# Side-chain swaps in an antibody Fv against ribosomal protein bL21

The starting design is an antibody Fv, a paired heavy and light variable domain, that sits across a patch of strands and loops on large ribosomal subunit protein bL21 from Ehrlichia canis. Every structure and binding effect described here is a computational prediction, not a measurement.

Target sequence: MFAVVETGGKQYKVKEQDVIRIEKLNASVGEEVTLSNVIALTDVNNNIVFTQSATVTASVLEQCRNDKIIIFKKKRRKNYRRKNGHRQYMTVLRVIKINNME

Starting design: VH: EVQLVQSGAEVKKPGSSVKVSCKASGYDITYSTLHWVRQAPGQGLEWIGEIDALDDDTKYNQKFKDRATLTVDKSTSTAYMELSSLRSEDTAVYYCAREIIDVTKGAFDVWGQGTLVTVSS VL: DIQMTQSPSSVSASVGDRVTITCKASQSISNYLAWYQQKPGKSPKLLIYKTGILQSGVPSRFSDSGSGTDFTLTISSLQPEDFATYFCQQHYSYPLTFGGGTKVEIK

Structure prediction before any mutation:
Amino acid sequence: MFAVVETGGKQYKVKEQDVIRIEKLNASVGEEVTLSNVIALTDVNNNIVFTQSATVTASVLEQCRNDKIIIFKKKRRKNYRRKNGHRQYMTVLRVIKINNME
Amino acid sequence: EVQLVQSGAEVKKPGSSVKVSCKASGYDITYSTLHWVRQAPGQGLEWIGEIDALDDDTKYNQKFKDRATLTVDKSTSTAYMELSSLRSEDTAVYYCAREIIDVTKGAFDVWGQGTLVTVSS
Amino acid sequence: DIQMTQSPSSVSASVGDRVTITCKASQSISNYLAWYQQKPGKSPKLLIYKTGILQSGVPSRFSDSGSGTDFTLTISSLQPEDFATYFCQQHYSYPLTFGGGTKVEIK
């Protein structure tokens, strides 16, 4: 069984024991978290079920920080578009269980 | 056991300030978002604001923006709410609360016991 | 600001009754609604969030439904410990806002 989880404007297709890296979610390492924005499930036969009541239980493996987010830095004649480097916190999760509430 | 334990009741004069503490235990406050909510006697609940303990980012209800200050001291695992220019209508029980641990945010799974702040002349 | 309107303001019920509480948002909040129980002199307790997600340790007799603007909390068989005030709260947008509460009393 797979679930499609949406967070931080991105979608993740996950199954039990998958490791995913998502936008910051405040939780301690080792703590269990809920991914409650499950937009679809797939069964073992790849049938897609759309749901609003499923959840995914995961545990926090790591809280880390990207040293930079790729923001295009472009140099032009006379002028260049400049963006400051931006560091974002990222959360590394292990998927524990996909909960189908019906 | 995860707990939020708040400072004791306070009686204040109009125009003064109050600072309510909220000590977290049983989890690492660093990786949490803490909210403050108040409840006037016999009334409903009113959200004051939130603070992300990791980066000190704050959001305030516009009603309180110029009077409320939220801070966190990670070394003591304690969050603080300071409310200035107190008025009689600020008399309420003030709660701290922890945001749920979910990618969907904005609900509160652990609440402090509340701190009664009475503003009277 | 999204205003949350609860009805009724109070309900008298007996143990074993089915109790339904309504919460209406002034604009769509999708399914981002939470329900809290509060007993006198106590802090609120989260029951359900994001319409349908029951908090750990909350009895299965509590359920909710709705989407958009109209939401309900249902207690399928009222128990003595369920006499309390219930609040809805939207967690869709800032500022976070609560309903005015519904007091469930012994008939």

Numbering runs sequentially along each chain and follows no antibody scheme. Binder residues are marked heavy or light.

In CDR-H1, heavy Tyr31 lies against target Ala27, Ser28 and Gln63, while heavy Ser32 and Thr33 hydrogen-bond to target Asn26. In CDR-H2, heavy Asp52 and Asp55 form salt bridges with target Lys24. CDR-H3 runs along a target strand: heavy Ile101 and Val103 bond backbone to backbone with target Thr34, and heavy Arg98 pairs with target Glu31. Light Lys50 and Ile53 sit beside target Ser36.

Each candidate is made from the best design so far, called the current lead, and compared with it.

## Heavy p.Ile101Leu

For heavy p.Ile101Leu, the predicted effect on binding is strongly favorable. Isoleucine at this CDR-H3 position rests against target Glu31 and Val33. Leucine keeps those contacts and the backbone bond to target Thr34, and also reaches target Ala27. Moving the branch one carbon outward probably fits this surface better.

Elsewhere, heavy Asp28 gains a backbone hydrogen bond to target Ser28, while heavy Asp102 and Thr104 give up some contact with target Ser36. The swap is carried forward, making this candidate the current lead.

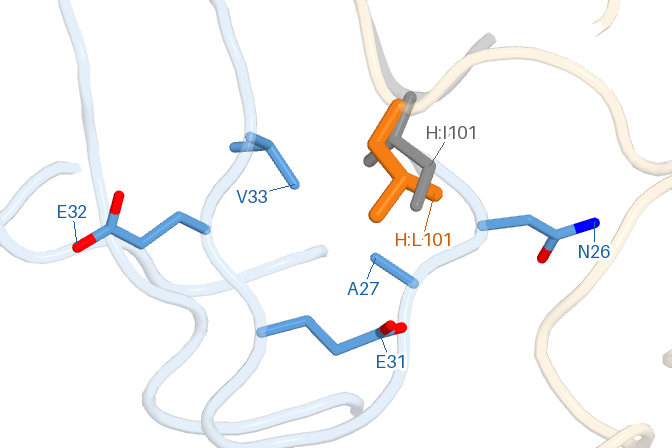
Heavy p.Ile101Leu, with the old side chain in gray, the new one in orange, and target residues including Ala27, Glu31 and Val33 in blue. The close-ups each come from a single predicted structure, whose polar contacts are dashed; the text follows the consensus of the predictions, so the two can differ.

## Heavy p.Tyr31Phe

The heavy p.Tyr31Phe change seems to do little to predicted binding. Like tyrosine, phenylalanine lies against target Ala27 and Gln63 and bonds backbone to backbone with that alanine. Light Lys50 also gains a hydrogen bond to target Asn37. The tyrosine hydroxyl appears dispensable, but removing it brings no advantage, so the current lead stands.

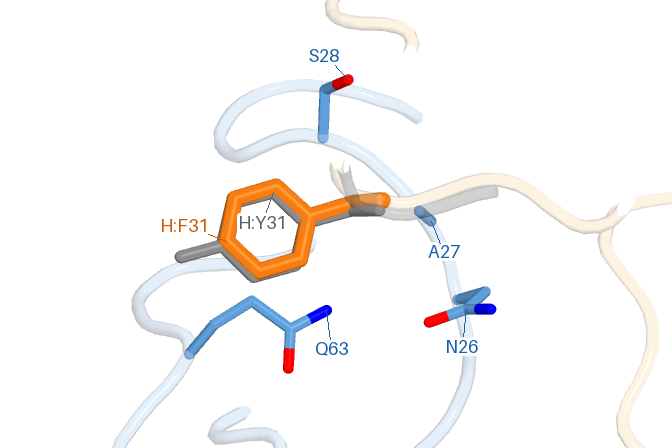
Heavy p.Tyr31Phe beside target Asn26, Ala27, Ser28 and Gln63.

## Heavy p.Tyr31Asn

Here heavy p.Tyr31Asn is examined, and predicted binding is greatly diminished by it. Asparagine touches target Ala27 and hydrogen-bonds to target Ser28, but loses the contact with target Gln63 and the backbone bond to Ala27.

The pose shifts as well: heavy Asp55 gives up its salt bridge with target Lys24 and meets target Asn84 and His86, while heavy Leu101 leaves target Glu31. Since phenylalanine is tolerated, the aromatic ring probably helps seat the loop. Heavy Tyr31 stays.

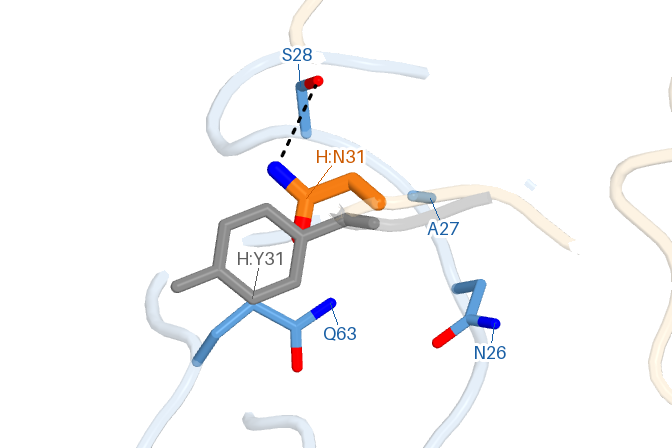
Heavy p.Tyr31Asn near target Ala27, Ser28 and Gln63, with the old binder laid onto the new pose.

## Heavy p.Leu54Ser

For heavy p.Leu54Ser, the prediction is essentially no effect. Leucine in CDR-H2 leans on the ring of target Tyr89, whereas serine hydrogen-bonds to target Lys24. The new polar contact may roughly repay the lost nonpolar one. The current lead keeps leucine.

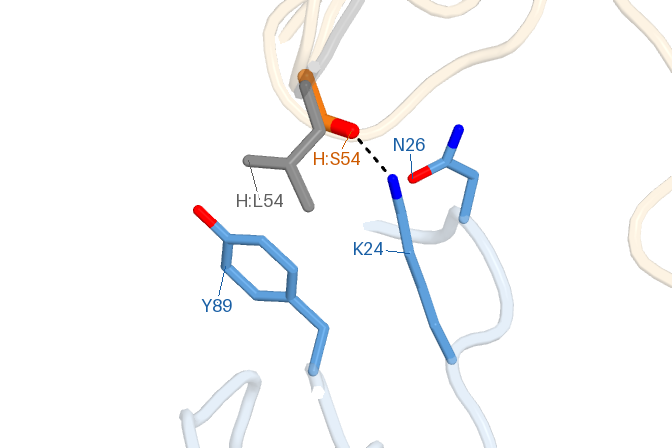
Heavy p.Leu54Ser with target Lys24, Asn26 and Tyr89.

## Heavy p.Asp28Ser

The heavy p.Asp28Ser change seems to leave modelled binding about where it is. Aspartate in CDR-H1 has a backbone hydrogen bond to target Ser28, which the new serine only grazes. That bond therefore appears to be worth little, and the swap is not kept.

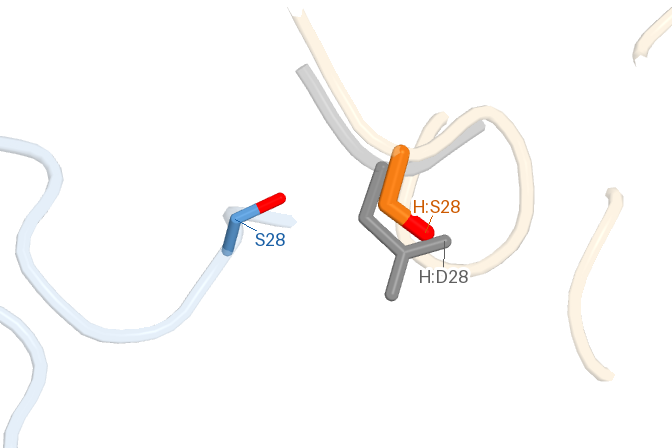
Heavy p.Asp28Ser next to target Ser28.

## Heavy p.Asp102His

The next candidate carries heavy p.Asp102His, which sharply diminishes predicted binding. Aspartate sits against target Thr34 and hydrogen-bonds to target Ser36. With histidine, the binder cannot be placed reliably, so there are no new contacts to interpret. A bulky ring may fit poorly where CDR-H3 runs close to the target strand, though this is conjecture. Heavy Asp102 stays.

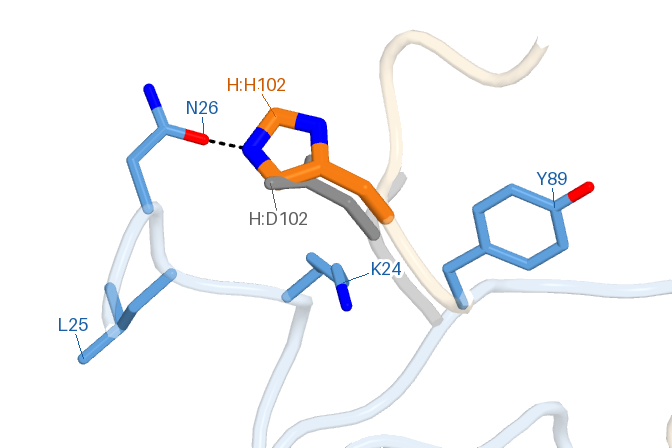
Heavy p.Asp102His with target Lys24, Leu25, Asn26 and Tyr89, the old binder laid onto the new pose.

## Heavy p.Leu101Asn

For heavy p.Leu101Asn, the computed effect is unfavorable. Asparagine keeps the contact with target Val33 and the backbone bond to target Thr34, and it hydrogen-bonds to target Glu31, but it no longer reaches target Ala27.

New hydrogen bonds from heavy Thr104 to target Ser36 and Asn37 do not rescue the candidate. A short amide probably covers this patch less well than leucine and pays more to shed its water. The swap is dropped.

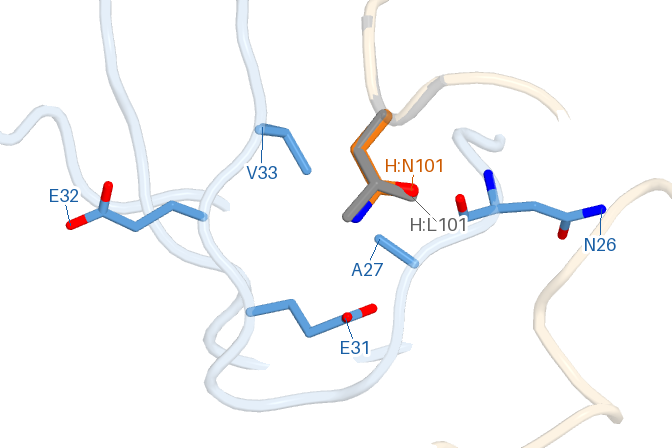
Heavy p.Leu101Asn among target Ala27, Glu31 and Val33.

## Heavy p.Thr104Ser

The heavy p.Thr104Ser change seems to make no real difference to predicted binding. In these models, threonine and serine alike only brush target Ser36, so the methyl group probably has little to do. The bond from heavy Asp28 to target Ser28 disappears without evident cost. The current lead is unchanged.

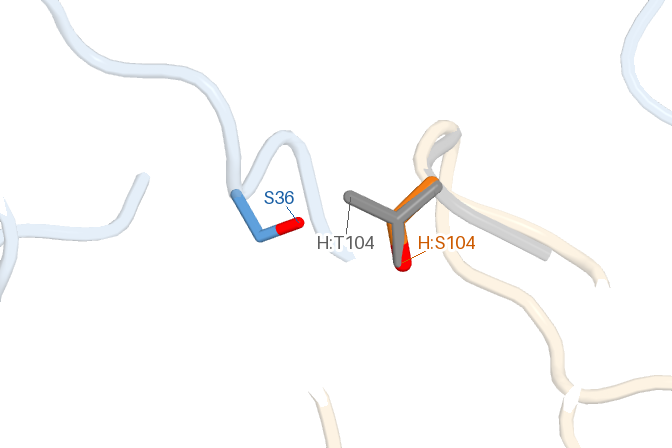
Heavy p.Thr104Ser beside target Ser36.

## Heavy p.Thr33His

Here the swap is heavy p.Thr33His, and modelled binding is much weaker for it. Threonine hydrogen-bonds to target Asn26, while histidine merely rests against it. Some contacts appear elsewhere, including heavy Tyr31 against the same asparagine, but light Ile53 loses target Thr55. A small hydroxyl seems to meet the target's amide in a way the larger ring cannot. Heavy Thr33 stays.

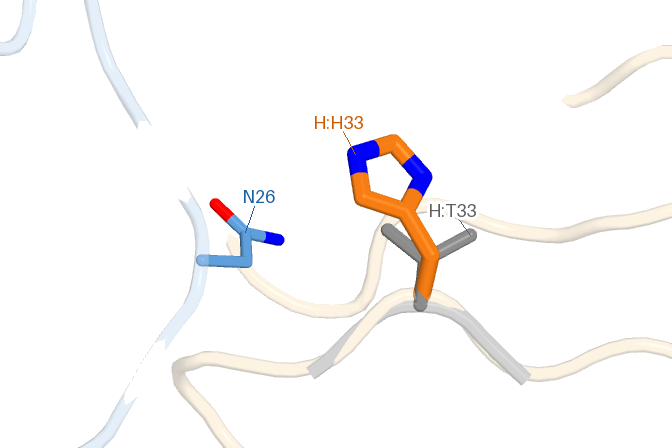
Heavy p.Thr33His with target Asn26.

## Heavy p.Lys105Tyr

For heavy p.Lys105Tyr, the prediction is strongly unfavorable. Lysine in CDR-H3 makes only glancing contact with target Lys24 and Leu25. Tyrosine hydrogen-bonds to the backbone of target Tyr80 through Lys83 and lies along target Arg81, Arg82 and Lys83. Heavy Thr33 and Glu50 also engage target Lys83.

These added contacts do not explain the result, and they show why a busier interface should not be assumed to be a better one. The current lead keeps lysine.

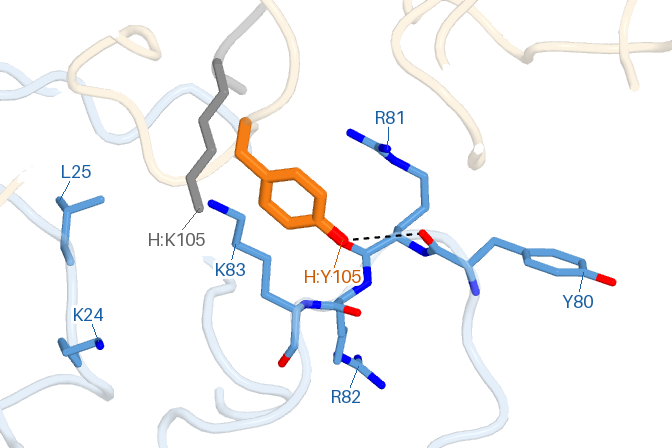
Heavy p.Lys105Tyr with target Lys24, Leu25 and Tyr80 through Lys83.

## Heavy p.Leu101Gln

The heavy p.Leu101Gln change seems neither to help nor to hurt predicted binding. Glutamine retains the contact with target Ala27 and the backbone bond to target Thr34, but leaves target Glu31 and Val33. Among other shifts, heavy Arg98 loses its salt bridge, while heavy Asp102 and Thr104 gain hydrogen bonds to target Ser36.

Leucine and glutamine both reach target Ala27, whereas the less favored isoleucine and asparagine do not. This suggests that reach and shape matter more here than hydrophobicity alone. Leucine remains in the current lead.

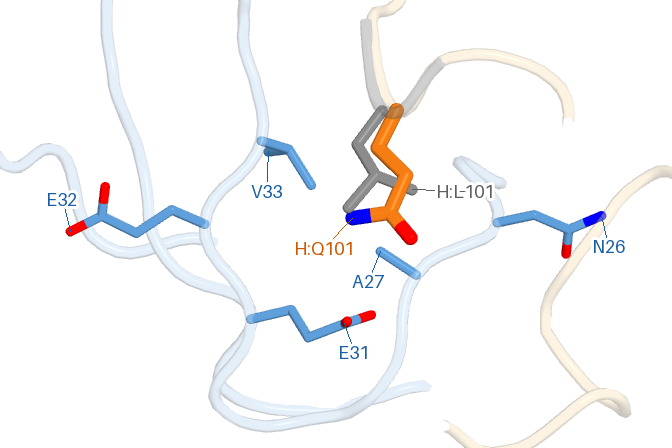
Heavy p.Leu101Gln among target Ala27, Glu31 and Val33.

## Light p.Gly52Phe

Here light p.Gly52Phe is examined, and predicted binding is slightly enhanced by it. Glycine in CDR-L2 has no side chain and scarcely meets target Met101. Phenylalanine extends to target Gln52 and Ser53. Covering a little more of this polar loop plausibly gives a small gain, less than would be expected from filling a hydrophobic pocket. The swap joins heavy p.Ile101Leu in the current lead.

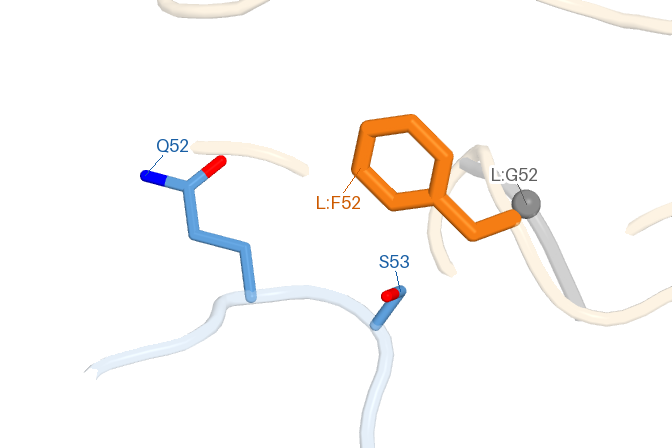
Light p.Gly52Phe beside target Gln52 and Ser53.

## Heavy p.Asp52Asn

For heavy p.Asp52Asn, the modelled effect is unfavorable. Asparagine has nearly the shape of aspartate and keeps the hydrogen bond to target Asn26, but being neutral it loses the salt bridge with target Lys24. Extra packing by heavy Tyr31, Leu54 and Val103 along the same target loop does not compensate. The negative charge is probably what matters, and aspartate stays.

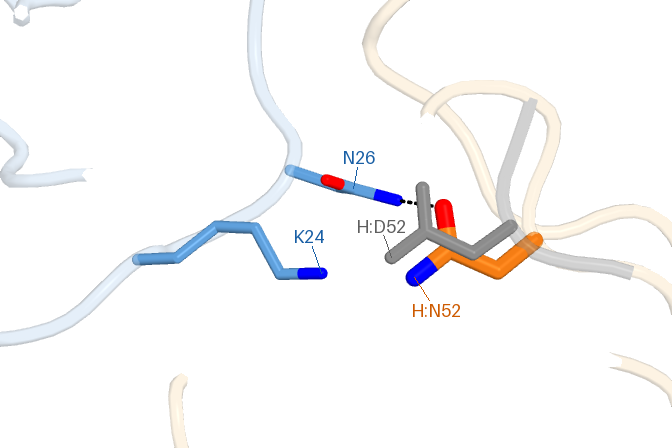
Heavy p.Asp52Asn with target Lys24 and Asn26.

## Heavy p.Val103Thr

The heavy p.Val103Thr change seems to help predicted binding. Both residues nestle against target Thr7 and Leu35 and bond backbone to backbone with target Thr34, so the contacts do not account for the gain. Threonine keeps valine's branched shape while replacing a methyl with a hydroxyl, which may suit partly polar surroundings. This candidate becomes the current lead.

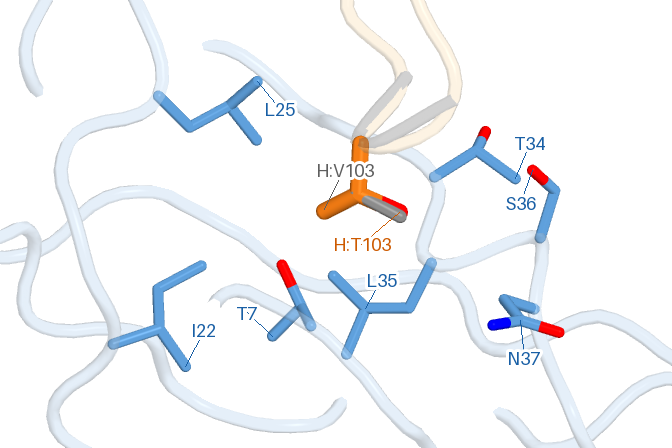
Heavy p.Val103Thr amid target residues including Thr7, Thr34, Leu35 and Asn37.

## Light p.Ile53Asn

This candidate carries light p.Ile53Asn, and computed binding is diminished by it. Isoleucine presses against target Thr55, whereas asparagine only skims that residue and target Ser36. Heavy Asp102 and light Lys50 gain contact with target Ser36, but apparently not enough to replace the nonpolar packing. Light Ile53 stays.

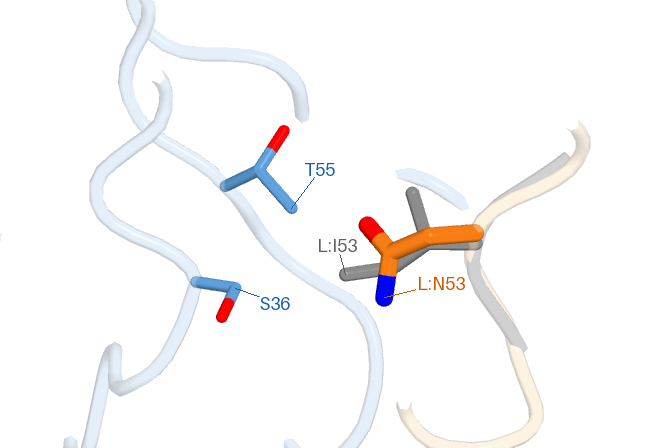
Light p.Ile53Asn near target Ser36 and Thr55.

## Heavy p.Ile101Leu/p.Val103Thr with light p.Gly52Phe

The best design overall carries heavy p.Ile101Leu/p.Val103Thr and light p.Gly52Phe. Its predicted binding is far better than that of the starting design, and its interface is modelled with confidence.

Final design: VH: EVQLVQSGAEVKKPGSSVKVSCKASGYDITYSTLHWVRQAPGQGLEWIGEIDALDDDTKYNQKFKDRATLTVDKSTSTAYMELSSLRSEDTAVYYCAREILDTTKGAFDVWGQGTLVTVSS VL: DIQMTQSPSSVSASVGDRVTITCKASQSISNYLAWYQQKPGKSPKLLIYKTFILQSGVPSRFSDSGSGTDFTLTISSLQPEDFATYFCQQHYSYPLTFGGGTKVEIK

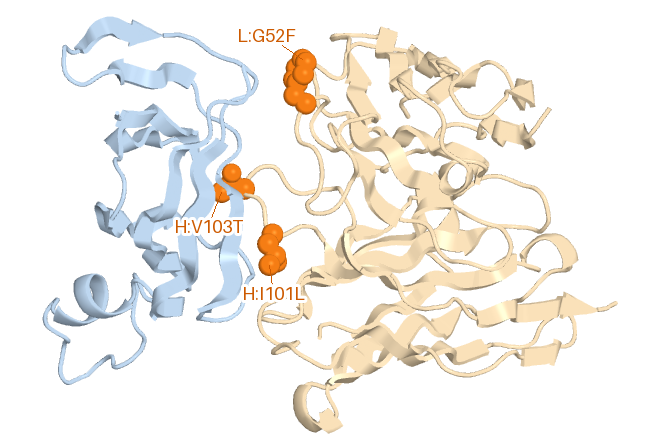
The whole final complex, with the target in pale blue, the binder in pale orange, and the side chains that differ from the start as orange spheres.

## What this target wants from a binder

The predictions favor a CDR-H3 that pairs its backbone with target Thr34. Along it, they prefer a side chain at heavy 101 that reaches target Ala27, either leucine or glutamine, followed by aspartate at heavy 102 and threonine at heavy 103.

Around target Lys24 to Ala27, they favor an aromatic ring at heavy 31, a small hydrogen-bonding side chain at heavy 33 and a negative charge at heavy 52. Nonpolar packing from light 53 onto target Thr55 is preferred, and a ring at light 52 adds a little. Heavy 28, 54 and 104 each tolerate serine.

The predictions argue against histidine at heavy 33 or 102, tyrosine at heavy 105, and asparagine at heavy 31, 52 or 101 or at light 53. On this surface, they appear to reward matching shape and charge more than simply adding contacts.